The target is late endosomal/lysosomal adaptor and MAPK and MTOR activator 5 from Neocallimastigaceae.

Target sequence: MENQFENTIQKYSSMEDVKGILVTDNNGLCLGCKGTINSNKAAYVSSLVNRAQSISLDNSKPTISIETDNTNFLISSENEIMVALAKQKMNN

Starting nanobody, numbered sequentially along the chain: QVQLQESGGGLVQPGGSLRLSCAASGSTSSIYEMGWYRQAPGKQRELVAAIVGERIRLYADSVKGRFTISRDNAKNTVYLQMNSLKPEDTAVYYCTAEKRGSRPHYWGQGTQVTVSS

Modelled complex:
């Protein structure tokens, strides 16, 4: 778990346009955060993932994209951890 | 009550792109969610992408970063831009819609996407 968390942080911290990262578990416990996302968002992120799963007809845990004017928030999950990224919008 | 018409499917080489469109007609004023599911032969139908309300988009892990869902409210049309296509994306793609407060999804007839050299 701890090695996966460190690898996750390193992977996404090196990505261009990533301004913030939050890693949380299924219960909303923050496992770590960096940049523009505060640890107090952990429960909100886990709640969004659970709601997206209940919306999908196949009960999958889809990746969630929330678009705002300047920032795109990407939330994905694997196993029992969830990763939220704040990405500055680019050429799309 | 709602009719969904897909278009844009076809045969494309690996690495190529396609754009699917789905126009909704009929009683469309309360449509809240639109999306795409796909079914390959011998496999279960699976979520590809959905747009919920105005800003929330859902993507299957297998397509995130390659596919983009968008909606044109003026045309009651949802689009699926499919880039970097792979042979495993080969499937019948079904458009879906759901009205607020309704549980049965409306389904289109499906459009075939085949990714092959």
């Amino acid at each position: 778990m701890e090695n996966q968390f460190e690898n996750t942080i390193q992977k996404y911290s090196s990505m261009e346009d990533v301004k913030g990262i939050l890693v949380t578990d299924n219960n909303g416990l923050c496992l770590g955060c960096k940049g523009t996302i505060n640890s107090n968002k952990a429960a909100y992120v886990s709640s969004l993932v659970n709601r997206a799963q209940s919306i999908s007809l196949d009960n999958s845990k889809p990746t969630i994209s929330i678009e705002t004017d300047n920032t795109n928030f990407l939330i994905s999950s694997e196993n029992e951890i969830m990763v939220a990224l704040a990405k500055q919008k680019m050429n799309n | 009550q709602v009719q969904l018409q897909e278009s844009g499917g076809g045969l494309v080489q690996p690495g190529g792109s396609l754009r699917l469109s789905c126009a909704a007609s009929g009683s469309t004023s309360s449509i809240y969610e639109m999306g795409w599911y796909r079914q390959a032969p011998g496999k279960q139908r699976e979520l590809v992408a959905a747009i919920v309300g105005e800003r929330i988009r859902l993507y299957a892990d297998s397509v995130k970063g390659r596919f983009t869902i968008s909606r044109d409210n003026a045309k009651n049309t949802v689009y699926l831009q499919m880039n970097s296509l792979k042979p495993e994306d080969t499937a019948v793609y079904y458009c879906t819609a759901e009205k607020r407060g309704s549980r049965p999804h409306y389904w289109g007839q499906g459009t075939q996407v085949t990714v092959s050299s």

All structures and binding outcomes here are computed predictions, with no measurements behind them.

The Ile56Thr variant's predicted affinity sinks below that of the starting design, which remains the baseline. Ile56, in the binder's CDR2, lightly brushes Ile64 and Ser65 on a target strand, and with threonine the complex cannot be modelled reliably. A smaller, polar side chain may suit this partly hydrophobic spot less well.

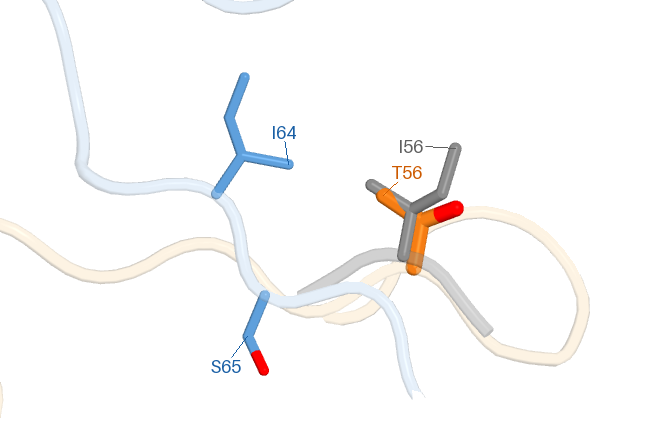
Ile56Thr is overlaid on the baseline pose, with the old side chain gray, the new one orange, and target Ile64 and Ser65 blue. Dashes in these pictures mark polar contacts in a single prediction; some don't hold up in repeat predictions, and the text doesn't count them.

Looking at Val52Leu, Arg55Trp and Arg57Ile together, the predicted binding verdict is unfavorable. In the baseline's CDR2, Val52 grazes target Ile55, while Arg55 and Arg57 form backbone-to-backbone hydrogen bonds with target Glu67 and Ser65, respectively. The variant has no dependable placement. Isoleucine cannot keep Arg57's salt bridge to target Glu67, a plausible cost, although the swaps are not separated here.

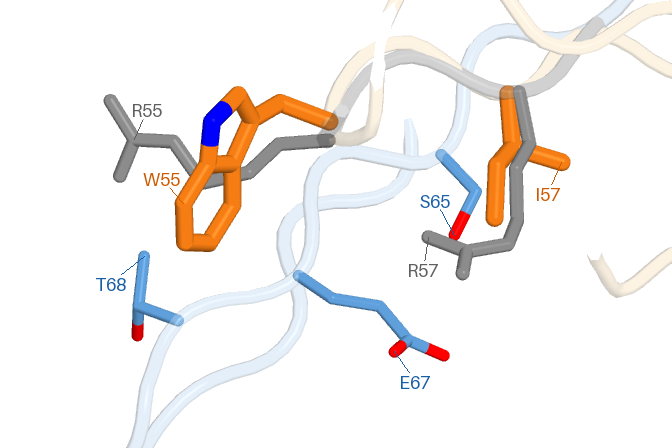
Arg55Trp and Arg57Ile are overlaid on the baseline pose beside target Ser65, Glu67 and Thr68.

For the Glu98Arg variant, we'd expect binding to be stronger than the baseline's. Glu98 in CDR3 has no lasting target contact, whereas the longer arginine just reaches Ile55 on the target helix. Reach or the reversed charge may help, though so light a contact explains little. The swap is carried forward.

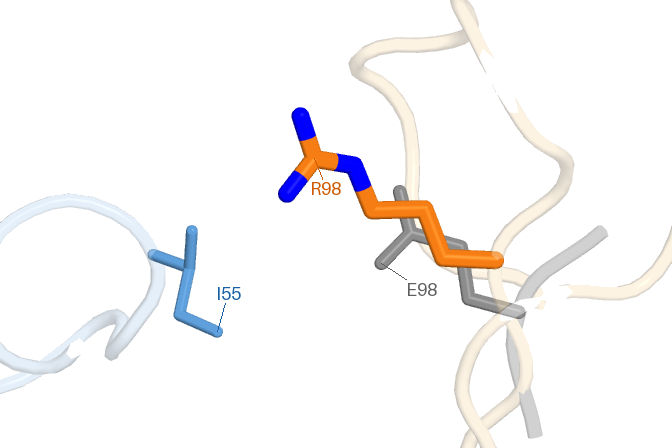
Glu98Arg is shown with target Ile55.

The Ser30Asn variant's predicted affinity stays about level with the baseline. Neither polar side chain engages the target from this CDR1 position, and Ser30 is retained.

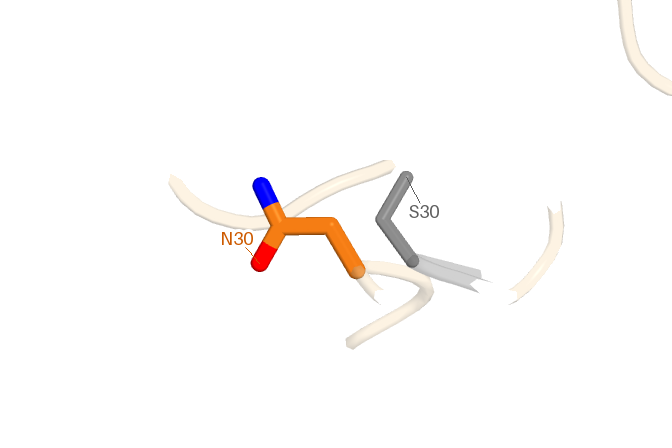
Ser30Asn is shown with no target residue near enough to draw.

Looking at Glu54Ser, Pro104Asp and His105Pro, the computed binding verdict is favorable. Binder positions 54 in CDR2 and 104 in CDR3 make no persistent contact before or after, and Pro105 rests against target Leu57 as histidine did. Binder Arg98, however, gains a hydrogen bond to the backbone of target Ile55. Moving the proline may reshape CDR3 to allow this, but no single swap can be credited. All three enter the baseline.

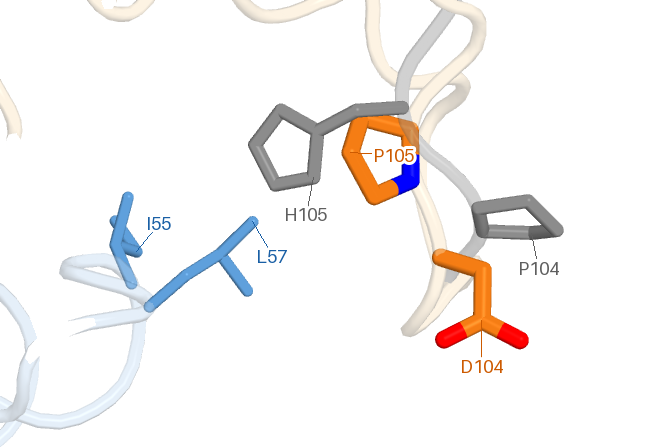
His105Pro and Pro104Asp are shown with target Ile55 and Leu57.

For the variant with Arg55Tyr, Tyr59Trp and Arg98Asp, we'd expect far weaker binding than the baseline's. No reliable complex emerges. Aspartate is probably too short, and lacks the donor, to replace Arg98's bond to the target backbone. The new rings might also disturb the backbone pairing of binder Arg55 with target Glu67 and of binder Tyr59 with target Thr63.

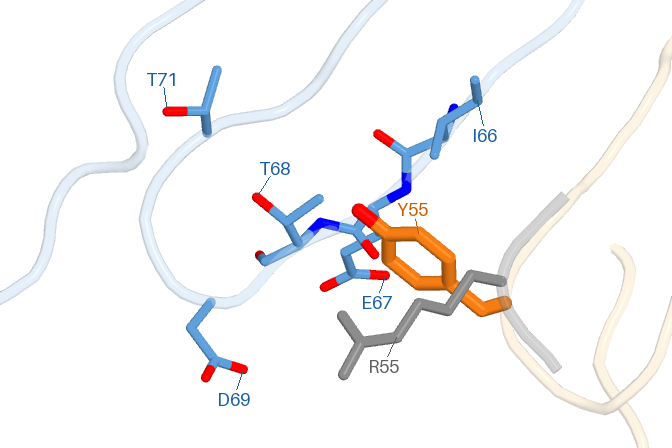
Arg55Tyr is overlaid on the baseline pose near target Ile66, Glu67 and Thr68.

With Glu33Leu, Arg55Lys and Arg57Phe, predicted affinity falls far below the baseline. Glu33 in CDR1 originally skims target Ile55, and the variant's own contacts are unresolved. Lysine preserves the charge at binder position 55, but phenylalanine forfeits Arg57's salt bridge to target Glu67, which may account for part of the loss.

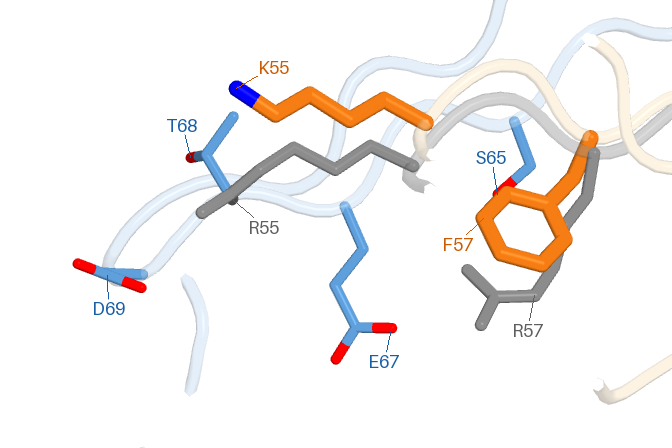
Arg55Lys and Arg57Phe are overlaid on the baseline pose near target Ser65, Glu67 and Asp69.

Looking at Glu33Tyr, Leu58His and Tyr59Gln, the predicted binding verdict is strongly unfavorable. In the baseline, Leu58 of CDR2 nestles among target Ala52, Pro62 and Ile64, a nonpolar patch between helix and strand. The variant finds no convincing position. Polar histidine may fit that patch poorly, though the other swaps could contribute.

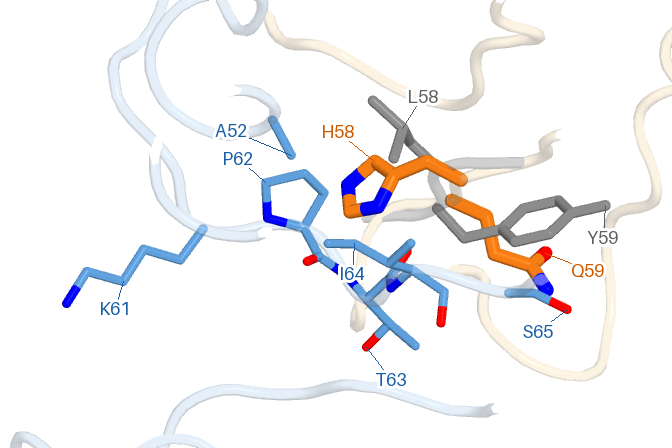
Leu58His and Tyr59Gln are overlaid on the baseline pose with target Ala52, Pro62, Thr63 and Ile64.

For the Arg98Trp variant, we'd expect binding to be far weaker than the baseline's. Arginine donates a hydrogen bond to the backbone of target Ile55, while tryptophan yields no trustworthy complex. Its rigid, bulky ring probably cannot reproduce the reach of a slender, flexible side chain.

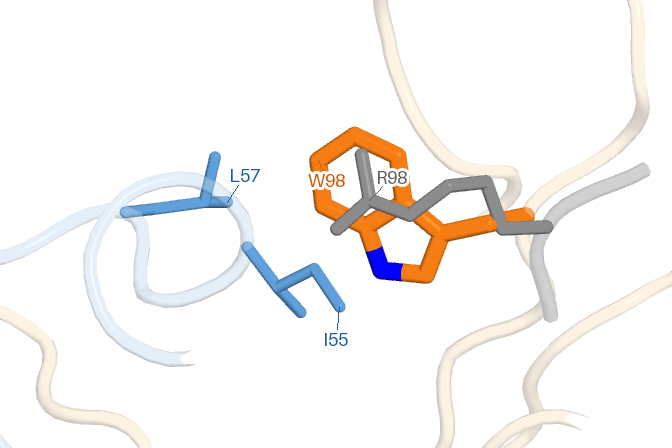
Arg98Trp is overlaid on the baseline pose beside target Ile55 and Leu57.

The Glu33Tyr variant's modelled affinity sinks far below the baseline. Glutamate's light touch on target Ile55 gives way to an uncertain placement, suggesting that the ring is too large or that the charge matters. This swap alone could therefore explain the earlier loss alongside Leu58His and Tyr59Gln.

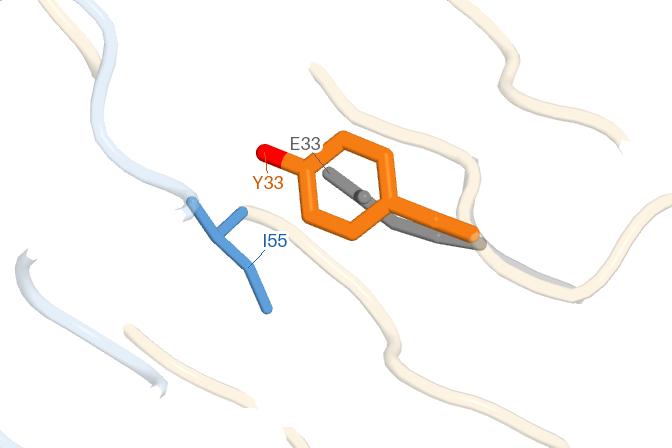
Glu33Tyr is overlaid on the baseline pose beside target Ile55.

Looking at Leu58Tyr, the computed binding verdict is strongly unfavorable. Leucine fits against target Ala52, Pro62 and Ile64, whereas the tyrosine variant cannot be placed with confidence. The patch appears to lack room for a longer aromatic side chain with a polar tip.

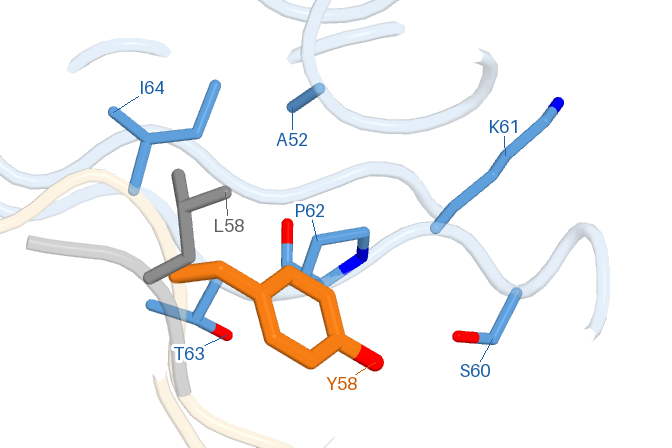
Leu58Tyr is overlaid on the baseline pose among target Ala52, Pro62 and Ile64.

For the variant with Arg57Gly, Leu58Ile and Tyr59His, we'd expect much weaker binding than the baseline's. This stretch of CDR2 pairs with the target strand at Thr63 and Ser65, and no clear arrangement survives the swaps. Glycine removes the salt bridge and may loosen the backbone, while isoleucine branches differently from leucine. Their shares, and histidine's, remain unknown.

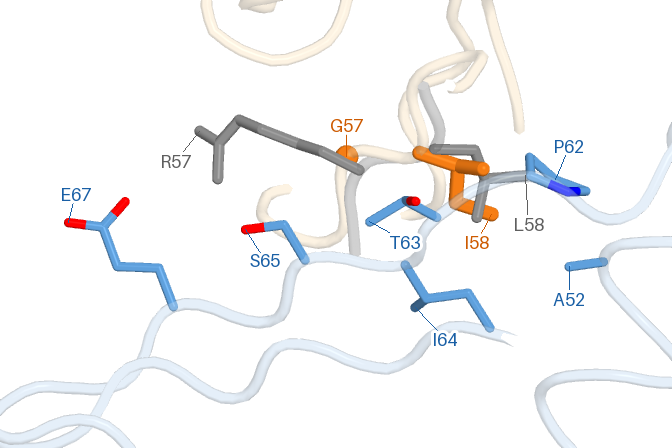
Leu58Ile and Arg57Gly are overlaid on the baseline pose with target Ala52, Ile64, Ser65 and Glu67.

With Arg55Leu, Ile56Val and Tyr59Phe, predicted affinity drops far below the baseline. Binder Arg55 originally bonds to the backbone of target Glu67, and binder Ile56 brushes target Ile64, Ser65 and Ile66. Although the replacements could in principle keep the backbone pairing, no reliable complex results. Arginine's polar tip, isoleucine's extra carbon or tyrosine's hydroxyl may help support that pairing.

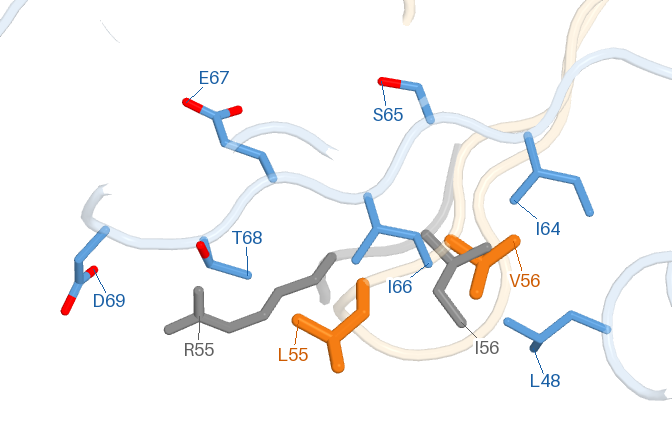
Arg55Leu and Ile56Val are overlaid on the baseline pose near target Leu48, Ile66 and Glu67.

Looking at Val52Leu alone, the predicted binding verdict is favorable. Leucine loses valine's faint contact with target Ile55, but the surrounding interface shifts. Binder Arg45, Leu47 and Ile56 now lie against target Leu57, Ser56 and Ile66, respectively. Meanwhile, binder Tyr37 loses its hydrogen bond to the backbone of target Leu57, binder Leu47 its backbone bond to target Asp58, and binder Leu58 its packing with target Pro62. The gain thus seems indirect, perhaps from a reseating of the nanobody. The swap joins the baseline, and its earlier result with Arg55Trp and Arg57Ile now points toward those arginine replacements.

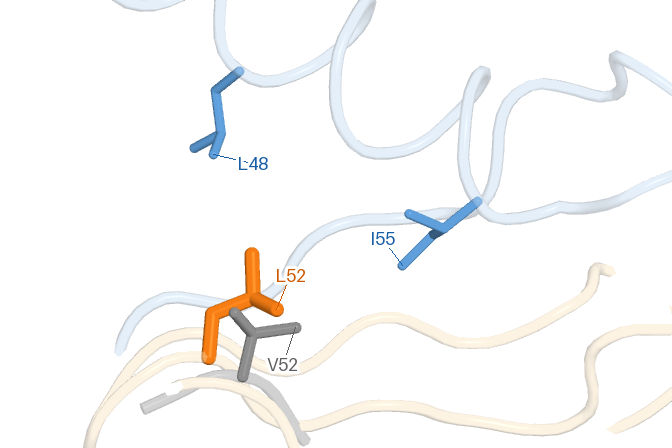
Val52Leu is shown with target Leu48 and Ile55.

For the variant with Arg55His, Arg57Thr and Tyr59His, we'd expect binding to be far weaker than the baseline's. The original residues pair with target Glu67, Ser65 and Thr63, and the variant has no well-defined fit. Threonine cannot form the salt bridge, consistent with the losses in other variants that replace Arg57, though none isolates it.

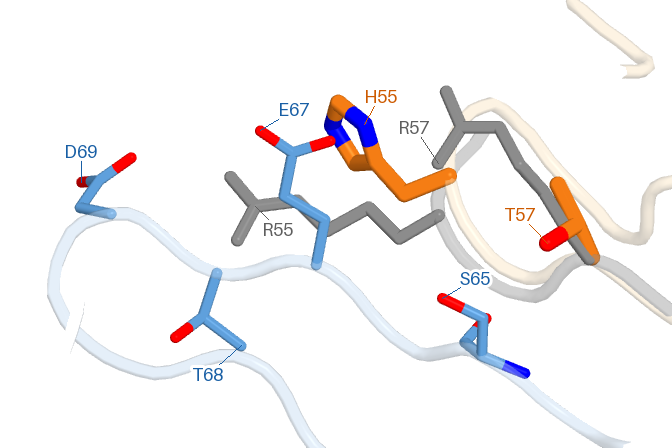
Arg57Thr and Arg55His are overlaid on the baseline pose near target Ser65, Glu67 and Thr68.

With Tyr32His, Leu52Glu and Arg98Lys, computed affinity sinks far below the baseline. Beforehand, Tyr32 in CDR1 grazes target Arg51 and binder Arg98 only skims target Ile55; afterward the placement is uncertain. Glutamate may bring an unwelcome charge near target Leu48 and Ile55, but these sparse contacts do not identify the cause.

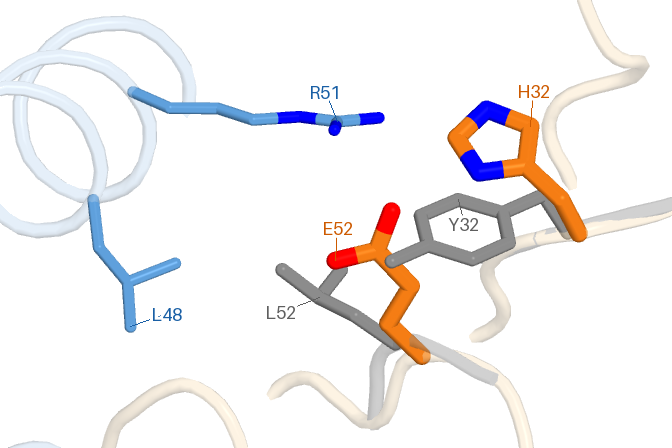
Leu52Glu and Tyr32His are overlaid on the baseline pose with target Leu48 and Arg51.

The best design overall carries Val52Leu, Glu54Ser, Glu98Arg, Pro104Asp and His105Pro. It is predicted to bind far better than the starting nanobody, with a confidently modelled interface.

Final sequence: QVQLQESGGGLVQPGGSLRLSCAASGSTSSIYEMGWYRQAPGKQRELVAAILGSRIRLYADSVKGRFTISRDNAKNTVYLQMNSLKPEDTAVYYCTARKRGSRDPYWGQGTQVTVSS

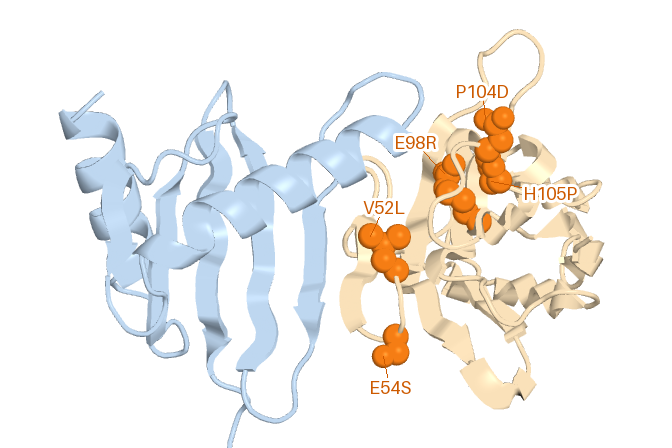
The final complex shows the target in pale blue and the binder in pale orange, with changed side chains as orange spheres.

The predictions favor a binder whose CDR2 backbone, at Arg55, Arg57 and Tyr59, pairs with the target strand at Glu67, Ser65 and Thr63, with Arg57 also offering a positive charge to Glu67. Keeping those three side chains is supported only by combined swaps. Between them, aliphatic residues are preferred: binder Ile56 against target Leu48 and Ile66, and binder Leu58 against target Ala52 and Ile64.

The favored design also covers the target's helix end and loop, from Ile55 to Leu57, using Glu33 and the framework residues Tyr37, Arg45 and Leu47. Tyr37 hydrogen-bonds to the backbone of target Ile55, and framework Lys64 to target Thr63. At the margins, the predictions favor leucine at binder position 52 and arginine at 98, despite little direct contact. They disfavor threonine at binder position 56, tyrosine at 33 or 58, tryptophan at 98, and replacing several strand-pairing residues at once.